The surface this binder covers is a patchwork of helices and loops, rich in proline, leucine and tryptophan, with a few charged side chains among them. It belongs to a bacterial bifunctional deaminase-reductase C-terminal domain-containing protein from Actinomycetota. The structures and binding effects described here, however plausible, are computed and not measured.

Target sequence: MRIKTHMAVSIDGYITTPEGWPVQLSMPTFAGRTSHGLPEFLASCRGAVMGRTTFLPALDAPEWPWPGLRVFVLTSSPLPEGTPEDVVTAADPAQLLKLMAEADLGGDVHLVGGQQTLEAFLAIGAVSQLGVLTVPRLVGSGVRMTAEGSAFRRFEFQSSRTFPDGCTEQIYTPAASS

Starting binder: SKIEKKIESLEAFAERLEREIDEFLELAEENPNDPDKRRGAYTKAGFRDMALQYAKAKIIRLERKLQ

Backbone model:
């Protein structure tokens, strides 16, 4: 089981616009016409892990966003009534990692985001792959991929590709000794 | 086959999600001075995009089973 990401980010490092929605939605061609490698990335995933703010709006969505996946939520607060019974929570990323392992998923876990959840799993060395989709935008403000003051971390380049709409994908893995 | 029928169902679902995403993104662009309407439209588009990518991933997995 590996925890991996595939996150859209602006040229200047933001995962959201200033208004707080995902930066990839600023691209008129992103929404389904070019999937930017995401379906191939997700094909090995049987779980999804996210923070509370990423999770909560799904309870009011007309379409469940994670069909056929086990959902794990990093939160110290109870989830609302109406949350599906098979959703797993923990306040501690190491505990949530243990619960993912115990679930015997038979596949990888998609780290959906956001910033704080990514930091939590980076801090315990649990992120096996960092996929970055650079969106050709300068945003100027919003939520960054990593929090201010995040520890220095080294990654090794694995692959990249370009898309006709100007997005670029870079795949990184953690460096063994950094 | 059962797998082929499931793939066809997922393809139809993906096509519907693509159309709905386009509609919500257009709604946001048509309302540049209404932040609540824009936020609502982008939220609806974002969740549909997530469901769309997982649906496409399921199609890939099912296609591999046909081999």
């Amino acid at each position: 089981m590996r925890i991996k990401t595939h996150m859209a980010v602006s040229i200047d490092g933001y995962i959201t616009t200033p208004e707080g929605w995902p930066v990839q939605l600023s691209m008129p061609t992103f929404a389904g016409r070019t999937s930017h490698g995401l379906p191939e990335f997700l094909a090995s995933c049987r779980g999804a892990v996210m923070g509370r703010t990423t999770f909560l709006p799904a309870l009011d969505a007309p379409e469940w966003p994670w069909p056929g996946l086990r959902v794990f939520v990093l939160t110290s607060s109870p989830l609302p009534e109406g949350t599906p019974e098979d959703v797993v929570t923990a306040a501690d990323p190491a505990q949530l990692l243990k619960l993912m392992a115990e679930a015997d998923l038979g596949g990888d876990v998609h780290l959906v985001g956001g910033q704080q959840t990514l930091e939590a799993f980076l801090a315990i060395g649990a992120v096996s792959q960092l996929g970055v989709l650079t969106v050709p935008r300068l945003v100027g403000s919003g939520v960054r991929m990593t929090a201010e003051g995040s520890a220095f971390r080294r990654f090794e380049f694995q692959s990249s590709r370009t898309f006709p709409d100007g997005c670029t994908e870079q795949i990184y893995t953690p460096a063994a000794s950094s | 086959s059962k797998i082929e029928k499931k793939i066809e169902s997922l393809e139809a679902f993906a096509e519907r999600l693509e159309r709905e995403i386009d509609e919500f993104l257009e709604l946001a662009e048509e309302n540049p001075n209404d932040p609540d309407k824009r936020r609502g439209a982008y939220t609806k588009a974002g969740f549909r995009d997530m469901a769309l990518q997982y649906a496409k991933a399921k199609i890939i997995r099912l296609e591999r089973k046909l081999q």

The 67-residue minibinder meets the target with two helices, the second making most of the contacts. Each mutant changes one binder residue in the working design, meaning the best design so far.

We begin with Ala57→Glu, in the second helix, where the alanine sits against the target's Pro39 and Leu42. Relative to the working design, predicted binding deteriorates sharply. The glutamate keeps both neighbors and reaches the target's Ala43, but the binder's Gln53 and Lys56 lose their hydrogen bonds to target Ser35. A larger, charged side chain probably fits this nonpolar spot badly and disturbs its surroundings.

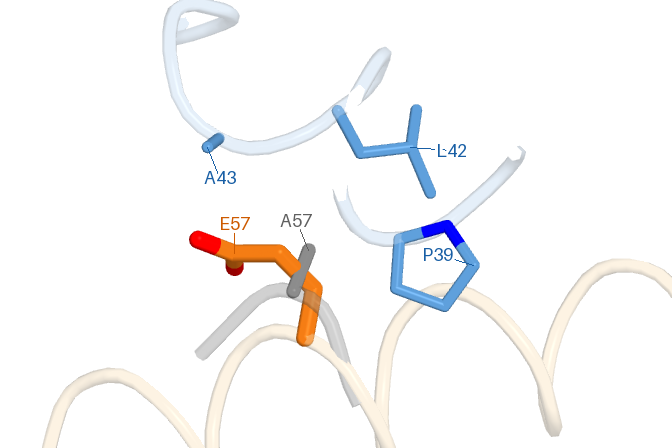
Ala57→Glu beside target Pro39, Leu42 and Ala43, with the old side chain gray, the new one orange and target residues blue. Dashes in these pictures mark polar contacts in a single prediction; the discussion ignores those that don't recur across predictions.

Leu17→Tyr changes a first-helix residue that only grazes the target's Glu63. This mutant is likely on par with the working design. The tyrosine hydrogen-bonds to Glu63, but such a bond may gain little over those both groups could make with water.

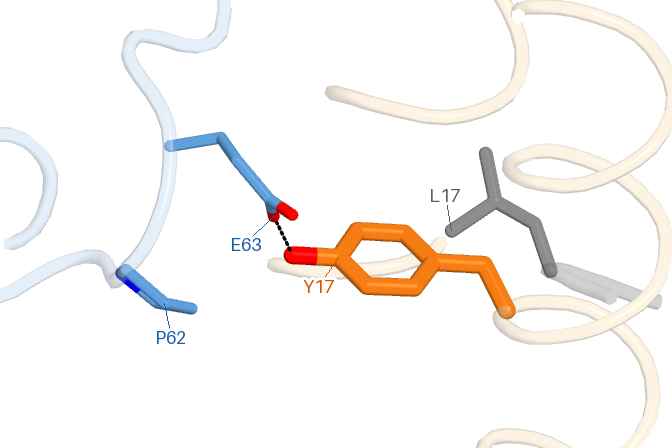
Leu17→Tyr with target Pro62 and Glu63.

Tyr54→Arg replaces a second-helix ring that lies against the target's Leu42, Trp66, Pro67 and Leu69 and hydrogen-bonds to its His110. In silico, this should leave affinity about where it is. The arginine gives up those contacts for a hydrogen bond to the backbone of target Pro65. Perhaps the new bond compensates, or the tyrosine contributes less than its contacts suggest.

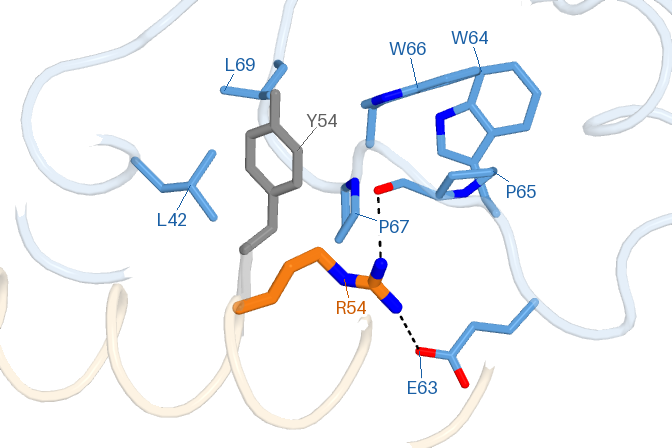
Tyr54→Arg among target Leu42, Pro65, Trp66, Pro67 and Leu69.

Asp22→Glu lengthens a first-helix side chain that forms a salt bridge with the target's Arg33. In the model, the mutant looks like neither a better nor a worse binder. Glutamate makes the same bridge, so either length seems to serve.

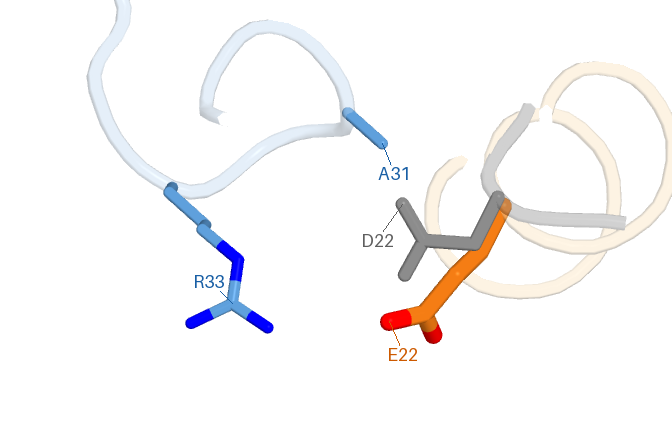
Asp22→Glu near target Ala31 and Arg33.

Late in the second helix, Ile60→Phe replaces a residue resting on the target's Pro39, Glu40 and Ala43. With this mutation, the modelled complex appears less stable than the working design's. The ring retains only Ala43, suggesting that it cannot settle against the target helix as isoleucine does.

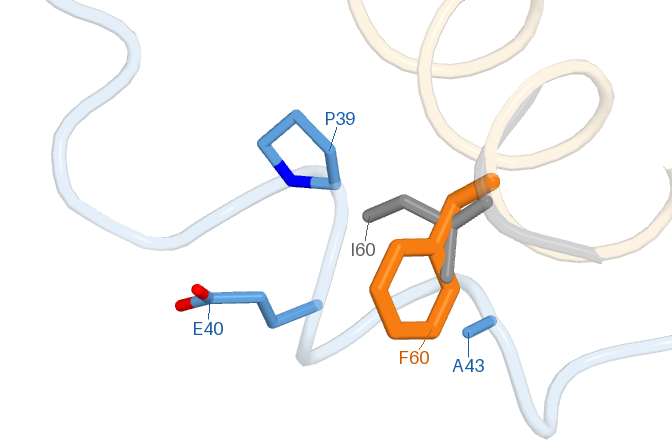
Ile60→Phe against target Pro39, Glu40 and Ala43.

Phe47→Leu alters a second-helix residue that covers the target's Pro57, Ala58, Ala61 and Pro65. Predicted binding improves, and this becomes the working design. Leucine holds Pro57, Ala58 and Pro65, while the binder's Arg48 and Ala51 now meet target Pro62 and Pro65, respectively. The smaller hydrophobic side chain may let the helix seat more comfortably.

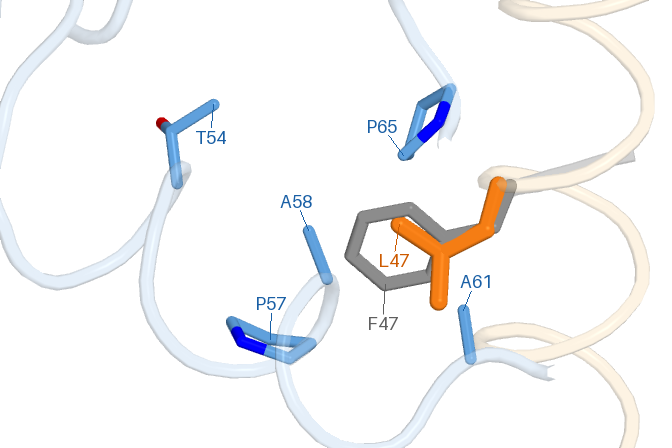
Phe47→Leu with target Pro57, Ala58, Ala61 and Pro65.

Next door, Arg48→Lys replaces the arginine now leaning on the target's Pro62. This mutant is expected to bind more tightly, and it takes over as the working design. The lysine forms a salt bridge with target Glu63, and another appears between binder Asp49 and target Arg33. Better placement of the positive charge is a plausible explanation, even though binder Glu20 also comes close to the like-charged Glu63.

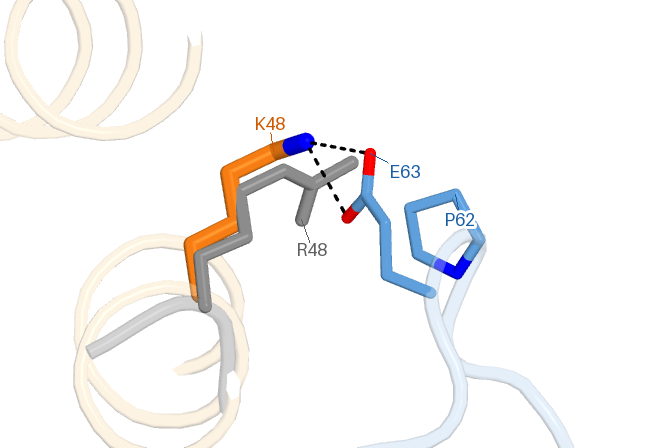
Arg48→Lys beside target Pro62 and Glu63.

Pro35→Phe, at the start of the binder's second helix, changes a residue with no lasting hold on the target. Computed affinity should be essentially unaltered. The phenylalanine finds no partner either. Binder Asp49 loses its bridge to target Arg33 without evident cost, so that bridge probably matters little.

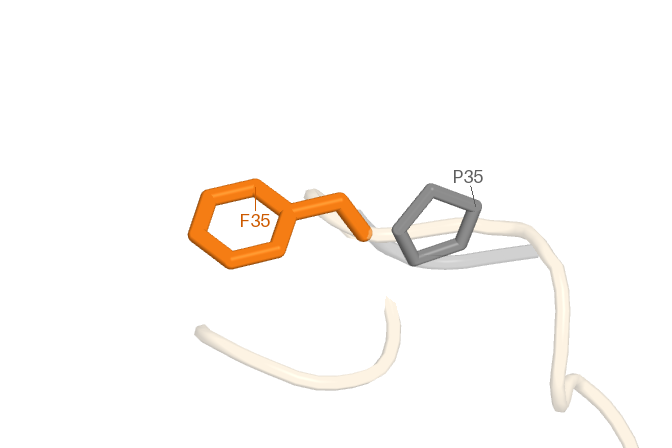
Pro35→Phe, with no target residue near enough to draw.

Phe24→Tyr adds a hydroxyl to a first-helix residue that also makes no persistent contact. The mutant is predicted to be much the same binder as the working design. The tyrosine likewise stays off the target, leaving the hydroxyl nothing to gain there.

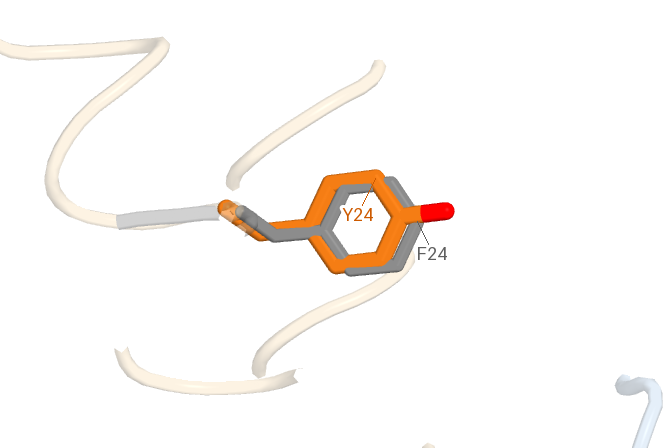
Phe24→Tyr, with no target residue within drawing range.

Asp22→Ser returns to the aspartate, which in the current working design merely brushes the target's Thr29. Carrying serine, the complex appears about as stable in the model. The serine just reaches target Ala31, and the charge here seems dispensable.

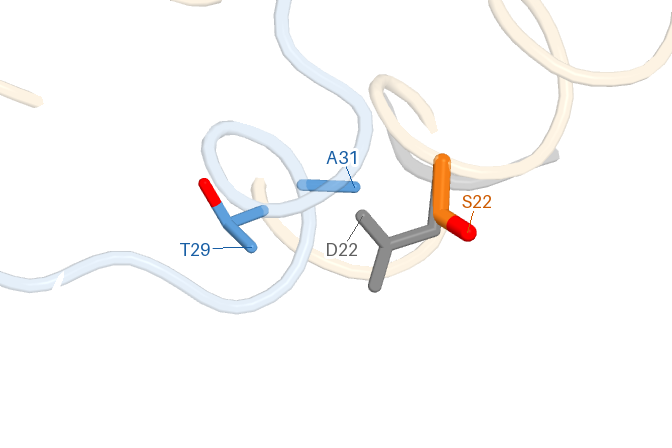
Asp22→Ser near target Thr29 and Ala31.

Ile60→Ser puts a small polar group where isoleucine now packs against the target's Pro39 and Glu40. Predicted binding deteriorates. Serine makes no stable contact, and the neighboring binder Arg61 comes away from target Ala43. Taken with the phenylalanine result, this suggests that the position needs nonpolar bulk of the right shape.

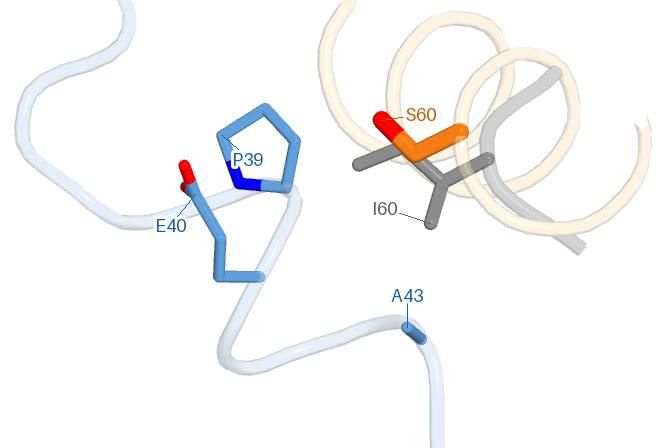
Ile60→Ser opposite target Pro39, Glu40 and Ala43.

Arg16→Lys exchanges a first-helix residue that is salt-bridged to the target's Glu63. Binding is likely to match the working design's. Lysine preserves the bridge, so either cation appears adequate.

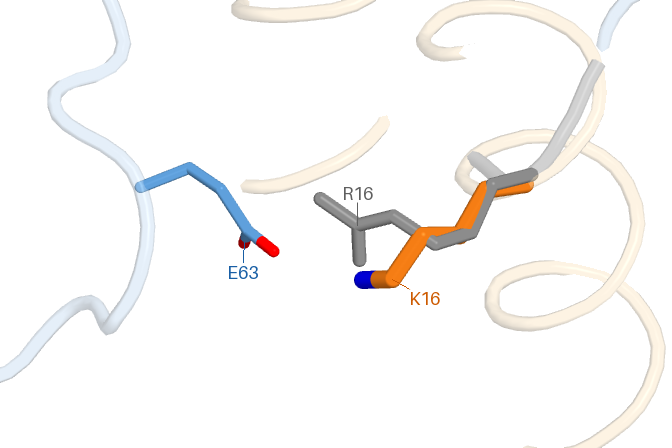
Arg16→Lys with target Glu63.

One turn earlier, Phe13→Ser removes a ring lying against the same target Glu63. In silico, affinity should hardly change. Serine loses the contact, as does binder Leu17, which suggests that nonpolar packing on this glutamate is worth little.

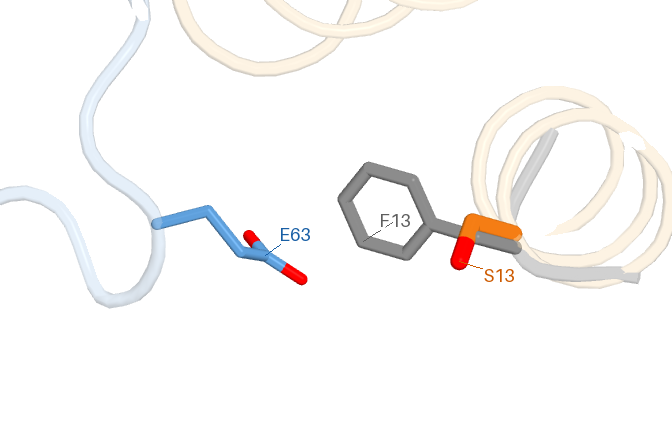
Phe13→Ser with target Glu63.

Asp22→Gln swaps the aspartate skimming the target's Thr29 for a longer, neutral side chain. The modelled mutant looks no stronger or weaker as a binder. Glutamine makes only glancing contact with target Pro28 and Ala31. With glutamate, serine and glutamine all tolerated, the position seems peripheral.

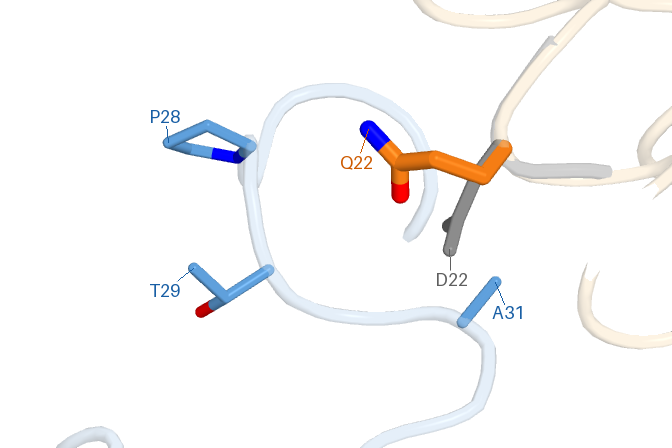
Asp22→Gln near target Pro28, Thr29 and Ala31.

Leu47→Lys introduces a charge where the leucine, in the current model, rests on the target's Pro57, Ala58 and Ala61. The predicted complex appears far less stable. Lysine keeps only Pro57. The alanines lose their cover and offer the charge no partner, which probably explains why this patch takes leucine or phenylalanine much better.

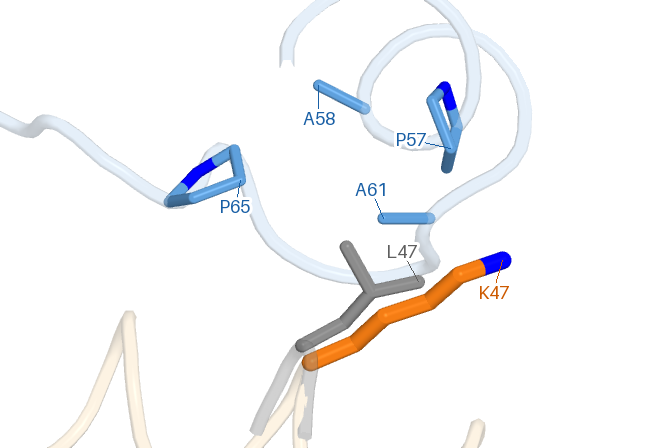
Leu47→Lys with target Pro57, Ala58, Ala61 and Pro65.

Tyr54→Leu revisits the ring that packs among the target's Leu42, Trp66, Pro67 and Leu69 and hydrogen-bonds to its His110. Predicted binding improves, and the mutation is carried into the working design. Leucine keeps the nonpolar contacts without the hydrogen bond, and binder Leu47 regains target Pro65. Tyrosine's bulk or hydroxyl may carry a cost that offsets its packing. That would explain why arginine, shedding both the ring and the packing, breaks even, while leucine comes out ahead.

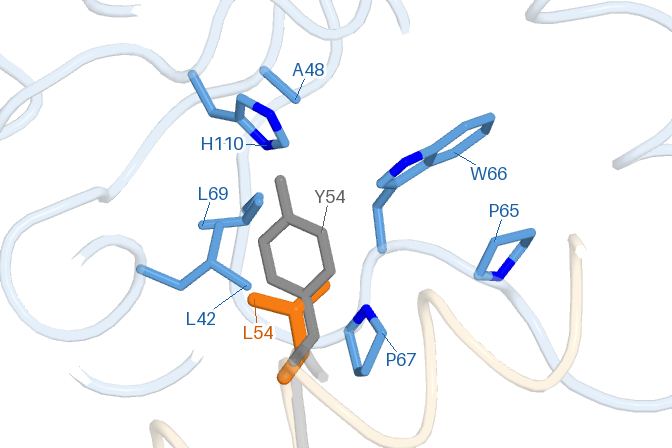
Tyr54→Leu among target Leu42, Trp66, Pro67, Leu69 and His110.

Ala51→Gln extends a second-helix residue in only faint contact with the target's Trp64, Pro65 and Pro67. The mutant is likely to bind on a par with the working design. Glutamine hydrogen-bonds to target Glu63, packs against it and both prolines, and makes a backbone hydrogen bond with Pro65. However, binder Phe13, Arg38 and Arg39 lose their contacts with target Glu63, Glu19 and Trp21, respectively, so gains and losses may cancel.

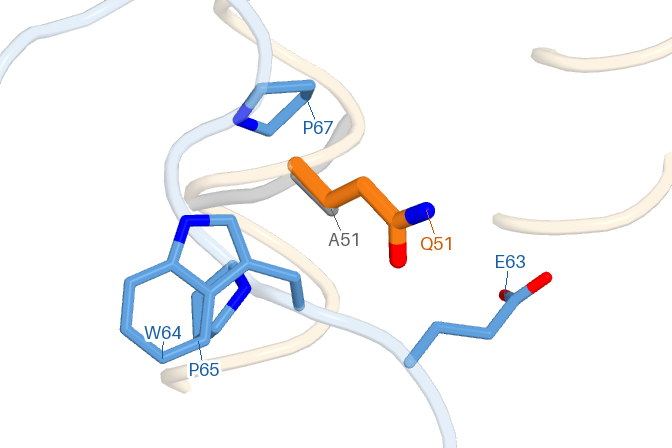
Ala51→Gln beside target Glu63, Trp64, Pro65 and Pro67.

Tyr42→Met replaces a second-helix ring lying on the target's Trp21 and Leu25. Computed affinity should stay about the same. Methionine covers both residues, so this patch seems to accept a large nonpolar side chain whether or not it is aromatic.

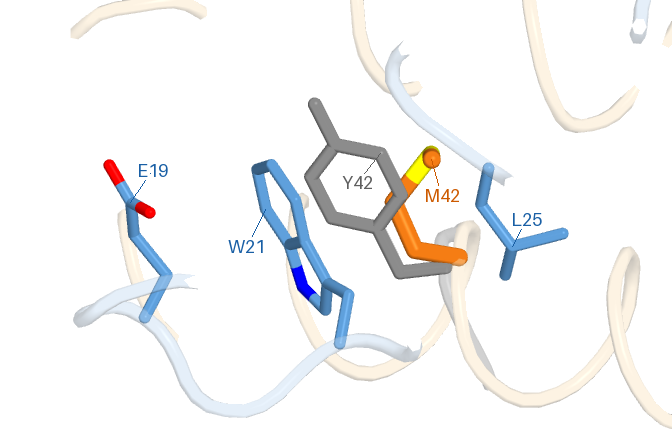
Tyr42→Met with target Glu19, Trp21 and Leu25.

The best design therefore carries Phe47→Leu, Arg48→Lys and Tyr54→Leu. It is predicted to bind far better than the starting design, and its interface is modelled with confidence.

Final binder: SKIEKKIESLEAFAERLEREIDEFLELAEENPNDPDKRRGAYTKAGLKDMALQLAKAKIIRLERKLQ

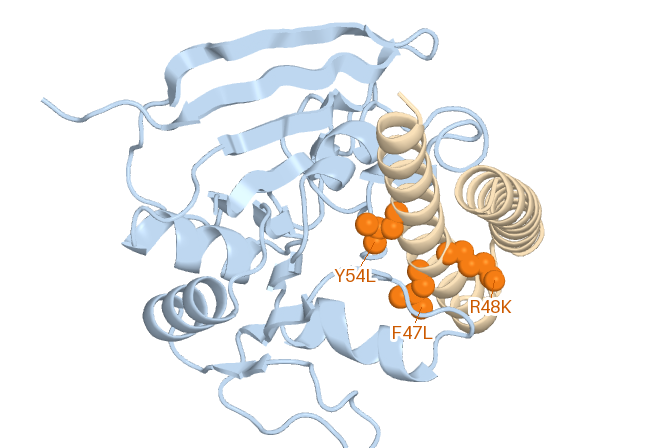
The final complex, with the target pale blue, the binder pale orange and the side chains that differ from the start as orange spheres.

For this target, the predictions favor well-fitted nonpolar side chains along the binder's second helix. Leucine is preferred to the original aromatic ring both at position 47, over target Pro57, Ala58, Ala61 and Pro65, and at position 54, against target Leu42, Trp66, Pro67 and Leu69. Alanine suits position 57, beside target Pro39 and Leu42, and isoleucine suits position 60, on target Pro39 and Glu40. Position 48 does better with lysine, which pairs with target Glu63, while position 42 takes tyrosine or methionine over target Trp21 and Leu25. Binder Met50, on target Pro65 and Trp66, and binder Gln53 and Lys56, hydrogen-bonded to target Ser35, also belong to the modelled interface, though no mutant tests them directly.

The predictions argue most strongly against lysine at binder position 47 and glutamate at 57, both charges on nonpolar patches, and also against a bulky ring or a small polar residue at 60. Changes along the first helix make little predicted difference, and an added hydrogen bond, as at binder position 17 or 51, need not bring a predicted gain.